# Substitutions in a minibinder against a DUF4097 protein

The target is a bacterial DUF4097 domain-containing protein.

Target sequence: MIAAMATARATALPSGRPRLRVATRSGSVRLVAEERADILFETRKPWIVDVRVDGDGVVWPELDRDSRSLEVRCPRGTGVVVGTASGSVALEGEFGHVSVSTESGTIRLDRAESADLRSSSGSIEVEGCGERCRVSTQSGKAVIGAAGATEVDTVSGSIVLEGAAGGVRARSASGSVEVRTTGKHDVAVETLSGKVRVRVPTEVKPAAALKSLSGRRVFDCEAGSDCCVAVRTMSGSIEVIPD

Starting binder: GREFRRRARALRRRDEARLAEVLRRYHEFRFRNYFNPSGEAEEARRTDRLVDATLDSADAQGEEIKRQ

Modelled complex:
Amino acid sequence: MIAAMATARATALPSGRPRLRVATRSGSVRLVAEERADILFETRKPWIVDVRVDGDGVVWPELDRDSRSLEVRCPRGTGVVVGTASGSVALEGEFGHVSVSTESGTIRLDRAESADLRSSSGSIEVEGCGERCRVSTQSGKAVIGAAGATEVDTVSGSIVLEGAAGGVRARSASGSVEVRTTGKHDVAVETLSGKVRVRVPTEVKPAAALKSLSGRRVFDCEAGSDCCVAVRTMSGSIEVIPD
Amino acid sequence: GREFRRRARALRRRDEARLAEVLRRYHEFRFRNYFNPSGEAEEARRTDRLVDATLDSADAQGEEIKRQ
Repeated sequence: MIAAMATARATALPSGRPRLRVATRSGSVRLVAEERADILFETRKPWIVDVRVDGDGVVWPELDRDSRSLEVRCPRGTGVVVGTASGSVALEGEFGHVSVSTESGTIRLDRAESADLRSSSGSIEVEGCGERCRVSTQSGKAVIGAAGATEVDTVSGSIVLEGAAGGVRARSASGSVEVRTTGKHDVAVETLSGKVRVRVPTEVKPAAALKSLSGRRVFDCEAGSDCCVAVRTMSGSIEVIPD
Repeated sequence: GREFRRRARALRRRDEARLAEVLRRYHEFRFRNYFNPSGEAEEARRTDRLVDATLDSADAQGEEIKRQ
């Protein structure tokens, strides 16, 4: 006989706009936004999960331990706050406002209206963000797909913005920065070392402000004033090129 | 020449450490306050100033080495 893993479950039916918060120490957290009215928390036995709704209507799981994996299923557009020390956090589907903080592990987000993602190590991946997307890491790679206004700060590691439709601010001490912008808003990159590449649609004519103490500076776009691309570094190459 | 490049590399390493510390501090602030964003705008402005100061100082020191 093949036995299914035993689960512990708890549900809450939110009043008004769904919002939930998860605070754990370790283990992975997987959140799935789907067509449903309630918020469902699942974990594996022997853990016990219950549900608390605070005075502001925020839904919380109550766990007898804070070191195991948790799965959450919630309505599309749910607002989410997750804090964990380790483990990975995956958000699948479409969310409202998302805030995630982990010391280690990866953060993967499909889509949100806005996001604020923090990891000390590990990678951060965002497929899409309708409005503001803020990412902070000390090391590891940050990859952000289609997003509105984007702010990324890291100490080291690489930054890849694959479809920035809003303003961009990226800062790093070292590591590479690649930005693919729609050219509708300005791009600002500040780093001390590492390569910076900004790709601009061929029909967009940017104004460039490129400052480097040492290193090659390349501007291959047709110049204009459709947007401003400002890059400041001390060493490393700067390229602003057509996409 | 060779002496200029060696001094420039040493300066870059020092300034990288300074900028890394500024950005690390800002990251830690945001990390600790993910539930409570109070004071984030002020800390962001402080971080902006420190980043600018670090880059300005590094640029000035690099130009000084070139003159020597």

None of these binders has been made or tested; all structures and binding effects are predictions.

## Step 1: F31M

Binder Phe31 rests against target Ser101, Thr102 and Glu103. Does F31M outperform the starting design?

Result: Yes, predicted binding improves greatly. Met31 touches target Glu103 and Arg118, and binder Tyr34 gains target Val82. A flexible side chain may fit this polar patch better than a rigid ring. This variant becomes the parent, on which further substitutions are made.

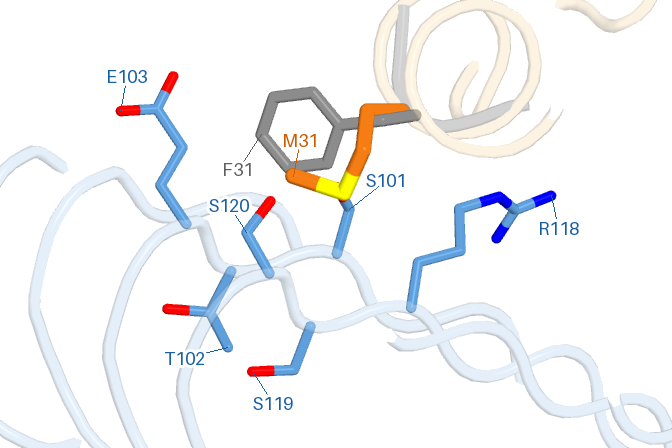
F31M near target Glu103 and Arg118, with the old side chain gray, the new orange and target residues blue. Only one of the repeated predictions is pictured each time, with dashes for its possible hydrogen bonds; the text follows the consensus of the predictions, so the two can differ.

## Step 2: A58L

Binder Ala58 touches target Met234. What happens to binding with A58L?

Result: It probably deteriorates sharply, so Ala58 stays. Leucine still meets Met234, but binder Leu23 and Val51 lose target Arg171, suggesting that the added bulk shifts the binder.

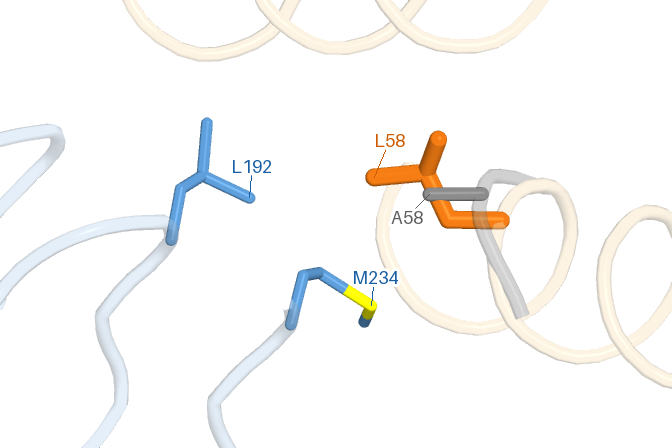
A58L beside target Leu192 and Met234.

## Step 3: L19K

Binder Leu19 nestles against target Ala173 and Leu192. If you ordered L19K, should you expect better or worse binding than the parent's?

Result: Far worse, by prediction, and Leu19 stays. No reliable bound arrangement emerges. Burying a charge against these nonpolar side chains is probably costly.

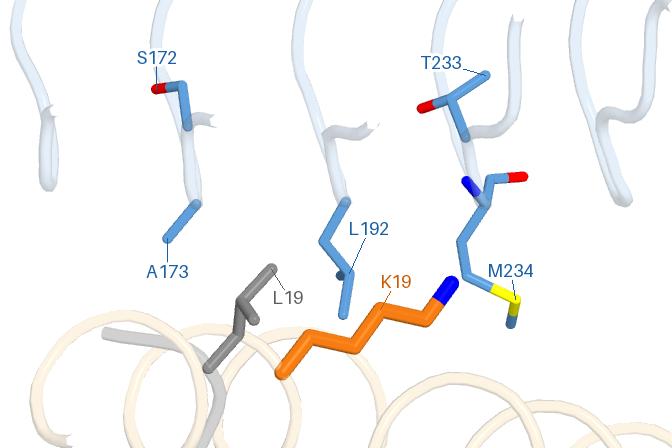
L19K overlaid on the parent's pose, near target Ala173 and Leu192.

## Step 4: L19Y

Does L19Y, replacing the same leucine against target Ala173 and Leu192, outperform the parent?

Result: No, it is predicted to fall far short and is dropped. Its placement is uncertain, but tyrosine may be too bulky and polar here.

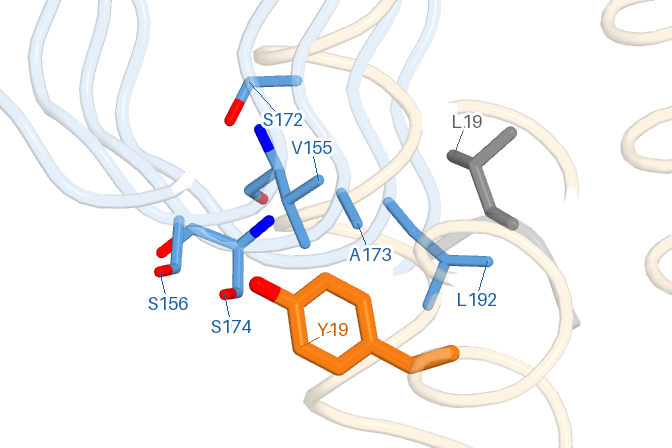
L19Y overlaid on the parent's pose, near target Val155, Ala173 and Leu192.

## Step 5: Y26D

Binder Tyr26 hydrogen-bonds to target Arg134 and leans on Asp153. How does Y26D affect binding?

Result: Binding probably weakens, so Tyr26 stays. Asp26 likely repels nearby target Asp153, and binder Glu40 switches its salt bridge from target Arg134 to Arg118.

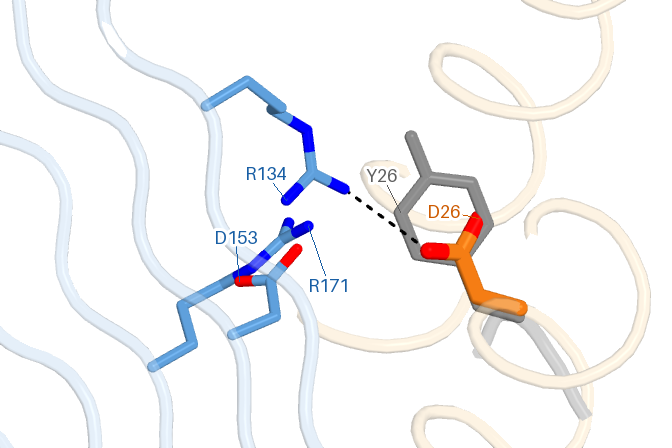
Y26D among target Arg134, Asp153 and Arg171.

## Step 6: N33Q

Asn33, in the binder's loop, only grazes target Arg118. Would N33Q bind better or worse than the parent?

Result: Much worse, by prediction, so Asn33 stays. The variant has no dependable pose, and the contacts do not explain the loss.

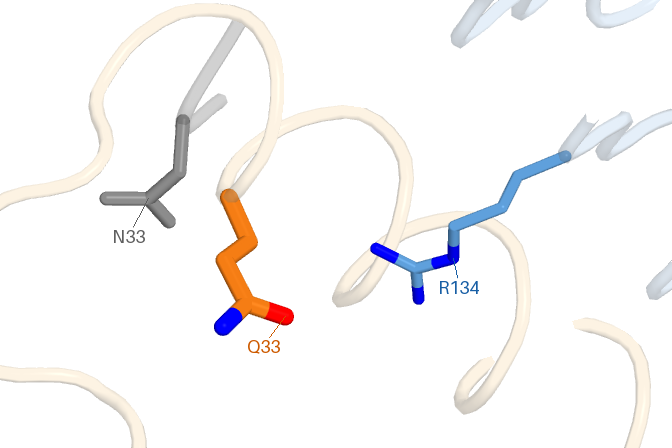
N33Q overlaid on the parent's pose, near target Arg134.

## Step 7: E28K and Y34A

Binder Glu28 brushes target Gln138. Binder Tyr34 covers target Val81, Val82, Gly83, Ser101 and Arg118, with a backbone hydrogen bond to Ser99. Does E28K with Y34A outperform the parent?

Result: No, predicted binding is on par, and neither is kept. Lys28 makes no lasting contact, and Ala34 retains only Arg118. Binder Phe35 picks up target Val82 and Gly83, perhaps compensating.

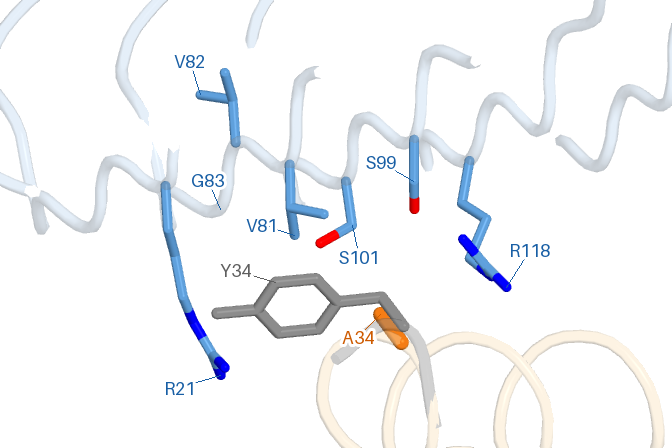
Y34A near target Val81, Ser101 and Arg118.

## Step 8: A58V

What happens when A58V replaces the binder alanine touching target Met234?

Result: Binding probably deteriorates greatly, and Ala58 stays. No trustworthy pose emerges. Since leucine also fares poorly, the site seems to have little room.

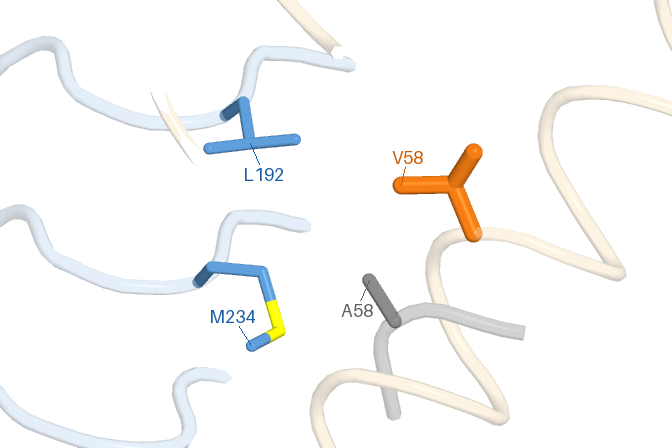
A58V overlaid on the parent's pose, beside target Leu192 and Met234.

## Step 9: G62Y

Binder Gly62 scarcely reaches target Leu213. If you ordered G62Y, should you expect better or worse binding?

Result: Better; predicted binding improves, and G62Y joins the parent. Tyr62 lies against target Leu213, Ser214 and Met234, while binder Leu11 gains contact with Met234 and binder Ala58 loses it. The ring probably helps by covering loop surface that glycine leaves exposed.

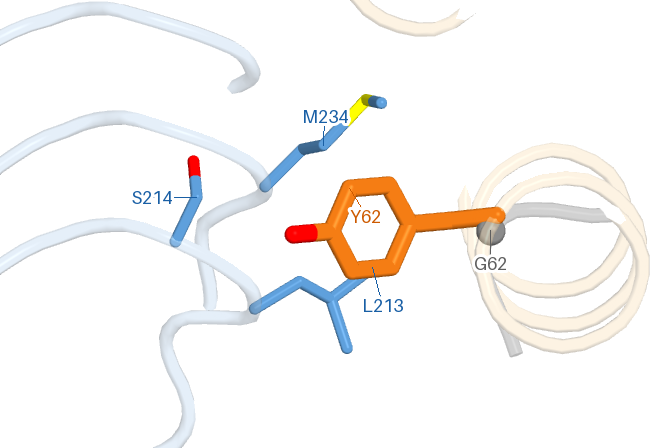
G62Y beside target Leu213, Ser214 and Met234.

## Step 10: R30Y

Binder Arg30 forms a salt bridge with target Asp116 and a backbone hydrogen bond to target Arg118, and rests on target Arg134. Does R30Y outperform the parent?

Result: No, computed binding is far weaker, so Arg30 stays. The variant cannot be placed reliably. Arginine's reach and pairing with Asp116 may outweigh repulsion from the neighbouring arginines.

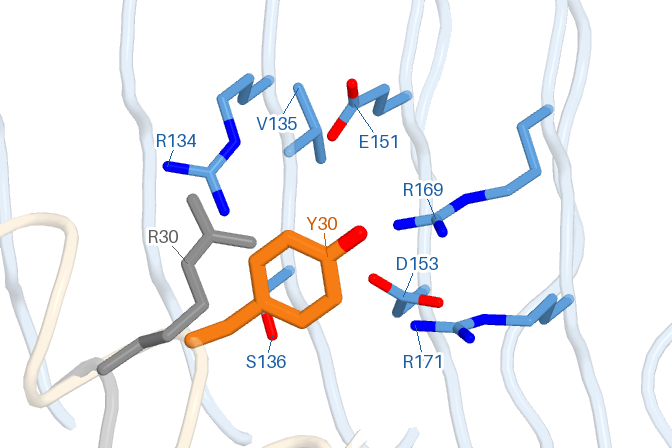
R30Y overlaid on the parent's pose, near target Arg134, Ser136 and Asp153.

## Step 11: D15E and D59E

Binder Asp15 touches target Leu192. Binder Asp59 forms salt bridges with target Lys211 and Arg232 and touches Leu213. What happens with D15E and D59E together?

Result: Binding probably improves, and both join the parent. The glutamates keep those partners, while binder Tyr62 trades target Met234 for a hydrogen bond to Leu213's backbone. Longer acids may reach their partners more comfortably, though neither substitution can be credited alone.

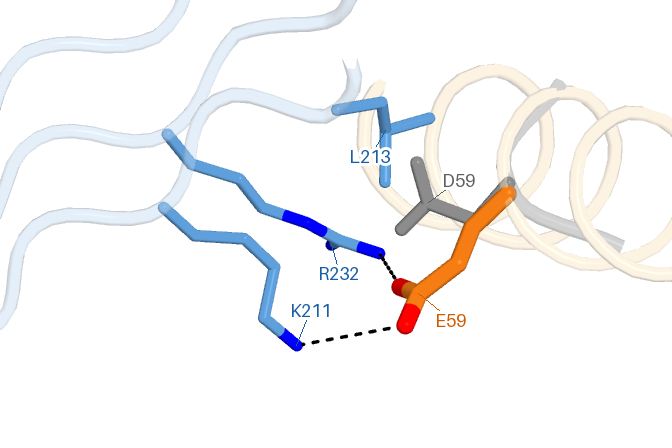
D59E with target Lys211, Leu213 and Arg232.

## Step 12: E16V

Binder Glu16 contacts target Ser174 and Leu192 and hydrogen-bonds to Ser193. Would E16V bind better or worse?

Result: Neither; predicted binding is about the same, and Glu16 stays. Val16 keeps only Leu192, which binder Leu55 now also touches. Nonpolar contact may offset the lost hydrogen bond.

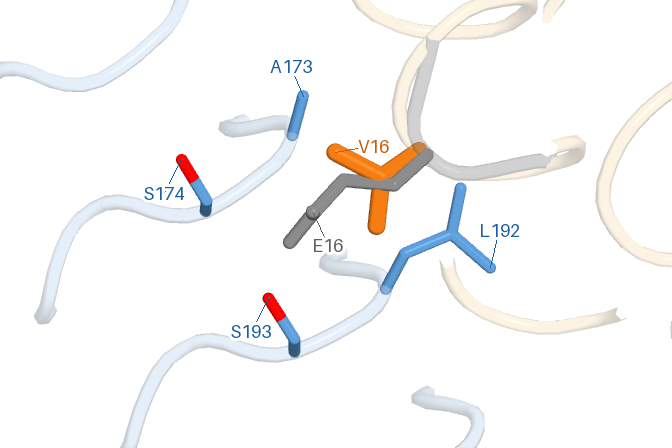
E16V near target Ser174, Leu192 and Ser193.

## Step 13: F35A

Binder Phe35 lies on target Arg21 and Val81. Does F35A outperform the parent?

Result: No, modelled binding is on par, and Phe35 stays. Ala35 hardly reaches either residue, suggesting that the ring adds little in this parent.

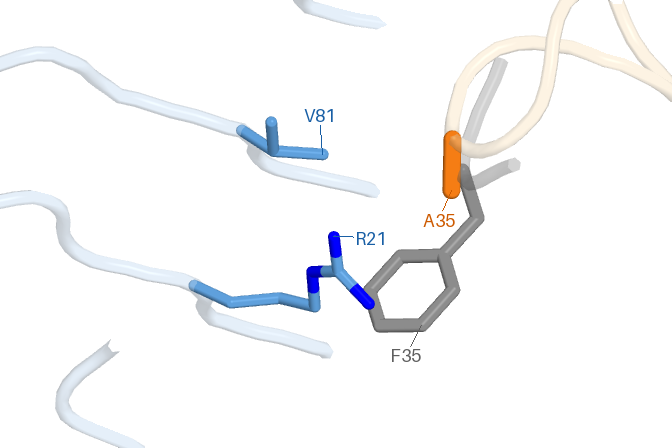
F35A beside target Arg21 and Val81.

## Step 14: E15R and E40K

Binder Glu15 touches target Leu192. Binder Glu40 forms a salt bridge with target Arg134, close to Asp116. What happens with E15R and E40K together?

Result: Binding probably deteriorates severely, and neither is kept. No convincing pose emerges. Lys40 may be repelled by Arg134, but the two effects cannot be separated.

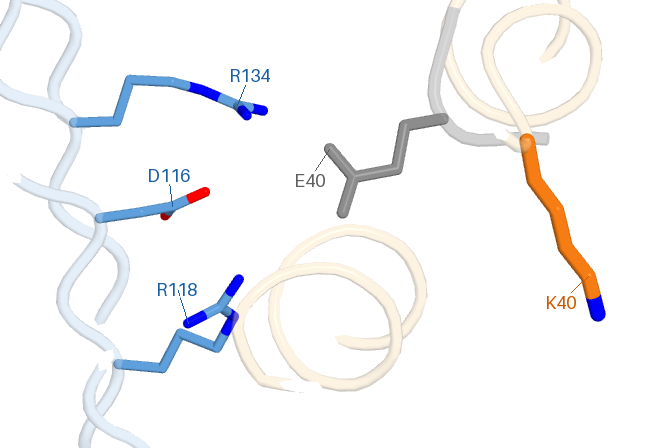
E40K overlaid on the parent's pose, near target Asp116, Arg118 and Arg134.

## Step 15: Y62F

Binder Tyr62 rests on target Leu213 and Ser214 and hydrogen-bonds to Leu213's backbone. If you ordered Y62F, should you expect better or worse binding?

Result: Neither; predicted binding is similar, and Tyr62 stays. Phe62 still covers both residues, although binder Arg12 loses target Ser235. The ring apparently matters more than the hydroxyl.

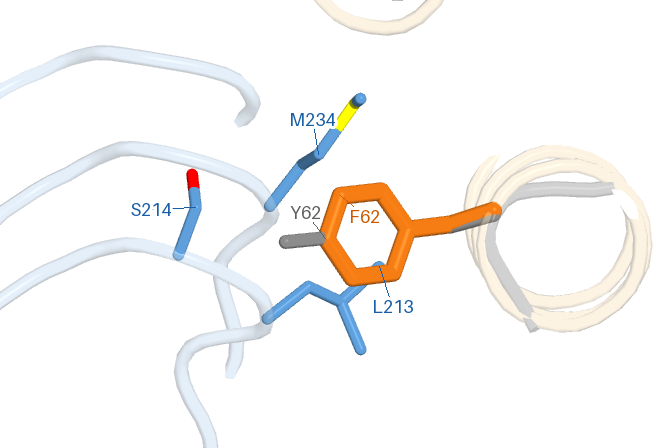
Y62F near target Leu213, Ser214 and Met234.

## Step 16: Y26L and H27N

Binder Tyr26 contacts target Arg134 and Asp153. Binder His27 lies against target Ser119 and Ser136 through Gln138, hydrogen-bonding to Ser120 and Ser136. Does Y26L with H27N outperform the parent?

Result: No, predicted binding is on par, and neither is kept. Leu26 retains only Asp153, while Asn27 hydrogen-bonds to Ser136, Gln138 and the backbones of Ser119 and Ser136. Binder Arg30 moves its salt bridge from target Asp116 to Asp153. The new bonds may balance those lost.

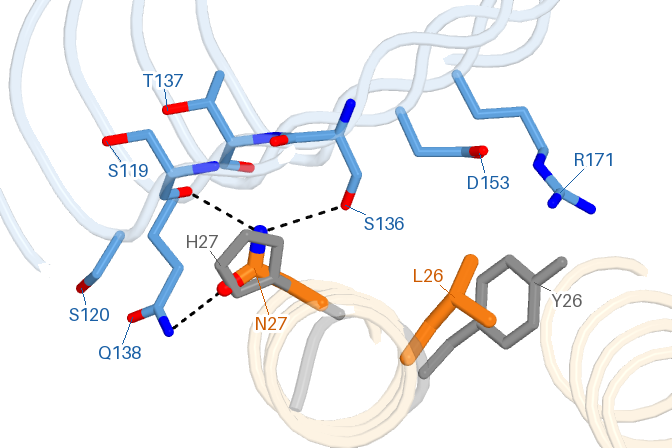
Y26L and H27N near target Ser119, Ser136, Gln138 and Asp153.

## Step 17: Y34D

Binder Tyr34 spans target Val81 through Gly83, Ser99, Ser101 and Arg118. What happens to binding with Y34D?

Result: It probably stays level, and Tyr34 is retained. Asp34 only skims target Arg21 and Arg118. Binder Phe35 leaves Arg21 for target Ser99, Val100 and Ser101, again possibly filling in.

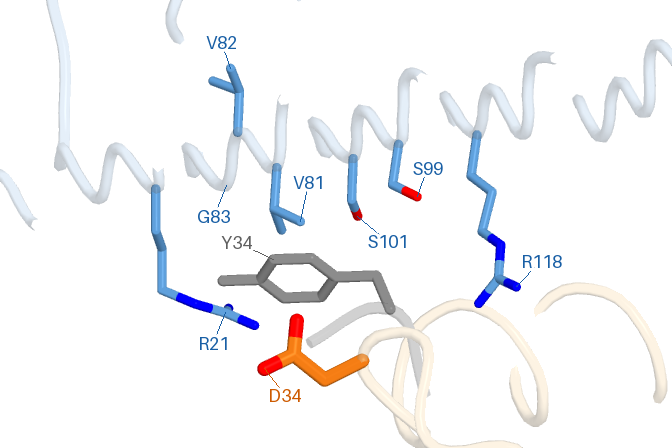
Y34D near target Arg21, Val81, Ser101 and Arg118.

## The resulting design

The best design overall comes from step 11 and carries F31M, G62Y, D15E and D59E. It is predicted to bind far better than the start.

Final sequence: GREFRRRARALRRREEARLAEVLRRYHEFRMRNYFNPSGEAEEARRTDRLVDATLDSAEAQYEEIKRQ

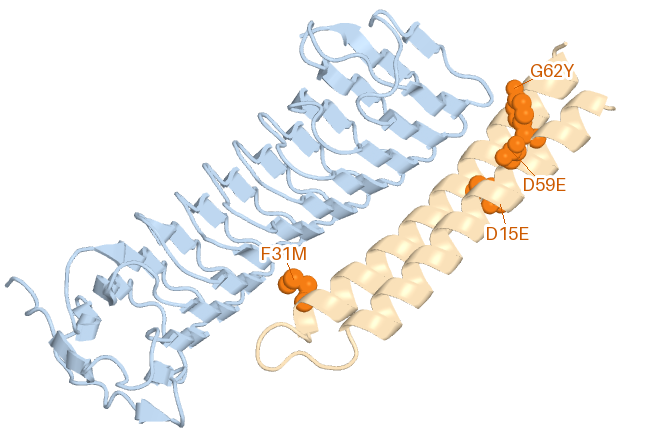
The final complex, with the target pale blue, the binder pale orange and side chains that differ from the start as orange spheres.

## What this target wants

On the binder's first helix, the predictions favor leucine at 19 against target Ala173 and Leu192, arginine at 30 near target Asp116, and flexible methionine at 31. On the second, they favor small alanine at 58 and an aromatic ring at 62 over target Leu213 and Ser214. Glutamates at binder positions 15 and 59 are preferred to aspartates as a pair.

Binder positions 16, 34 and 35 appear more forgiving, although the rings at 34 and 35 are never removed together. Leu26 with Asn27 is also tolerated.

The predictions argue against giving the binder lysine or tyrosine at 19, aspartate at 26, tyrosine at 30, branched bulk at 58, or positive charges at both 15 and 40. They also favor keeping binder Asn33, a reminder that a residue with little target contact can still matter.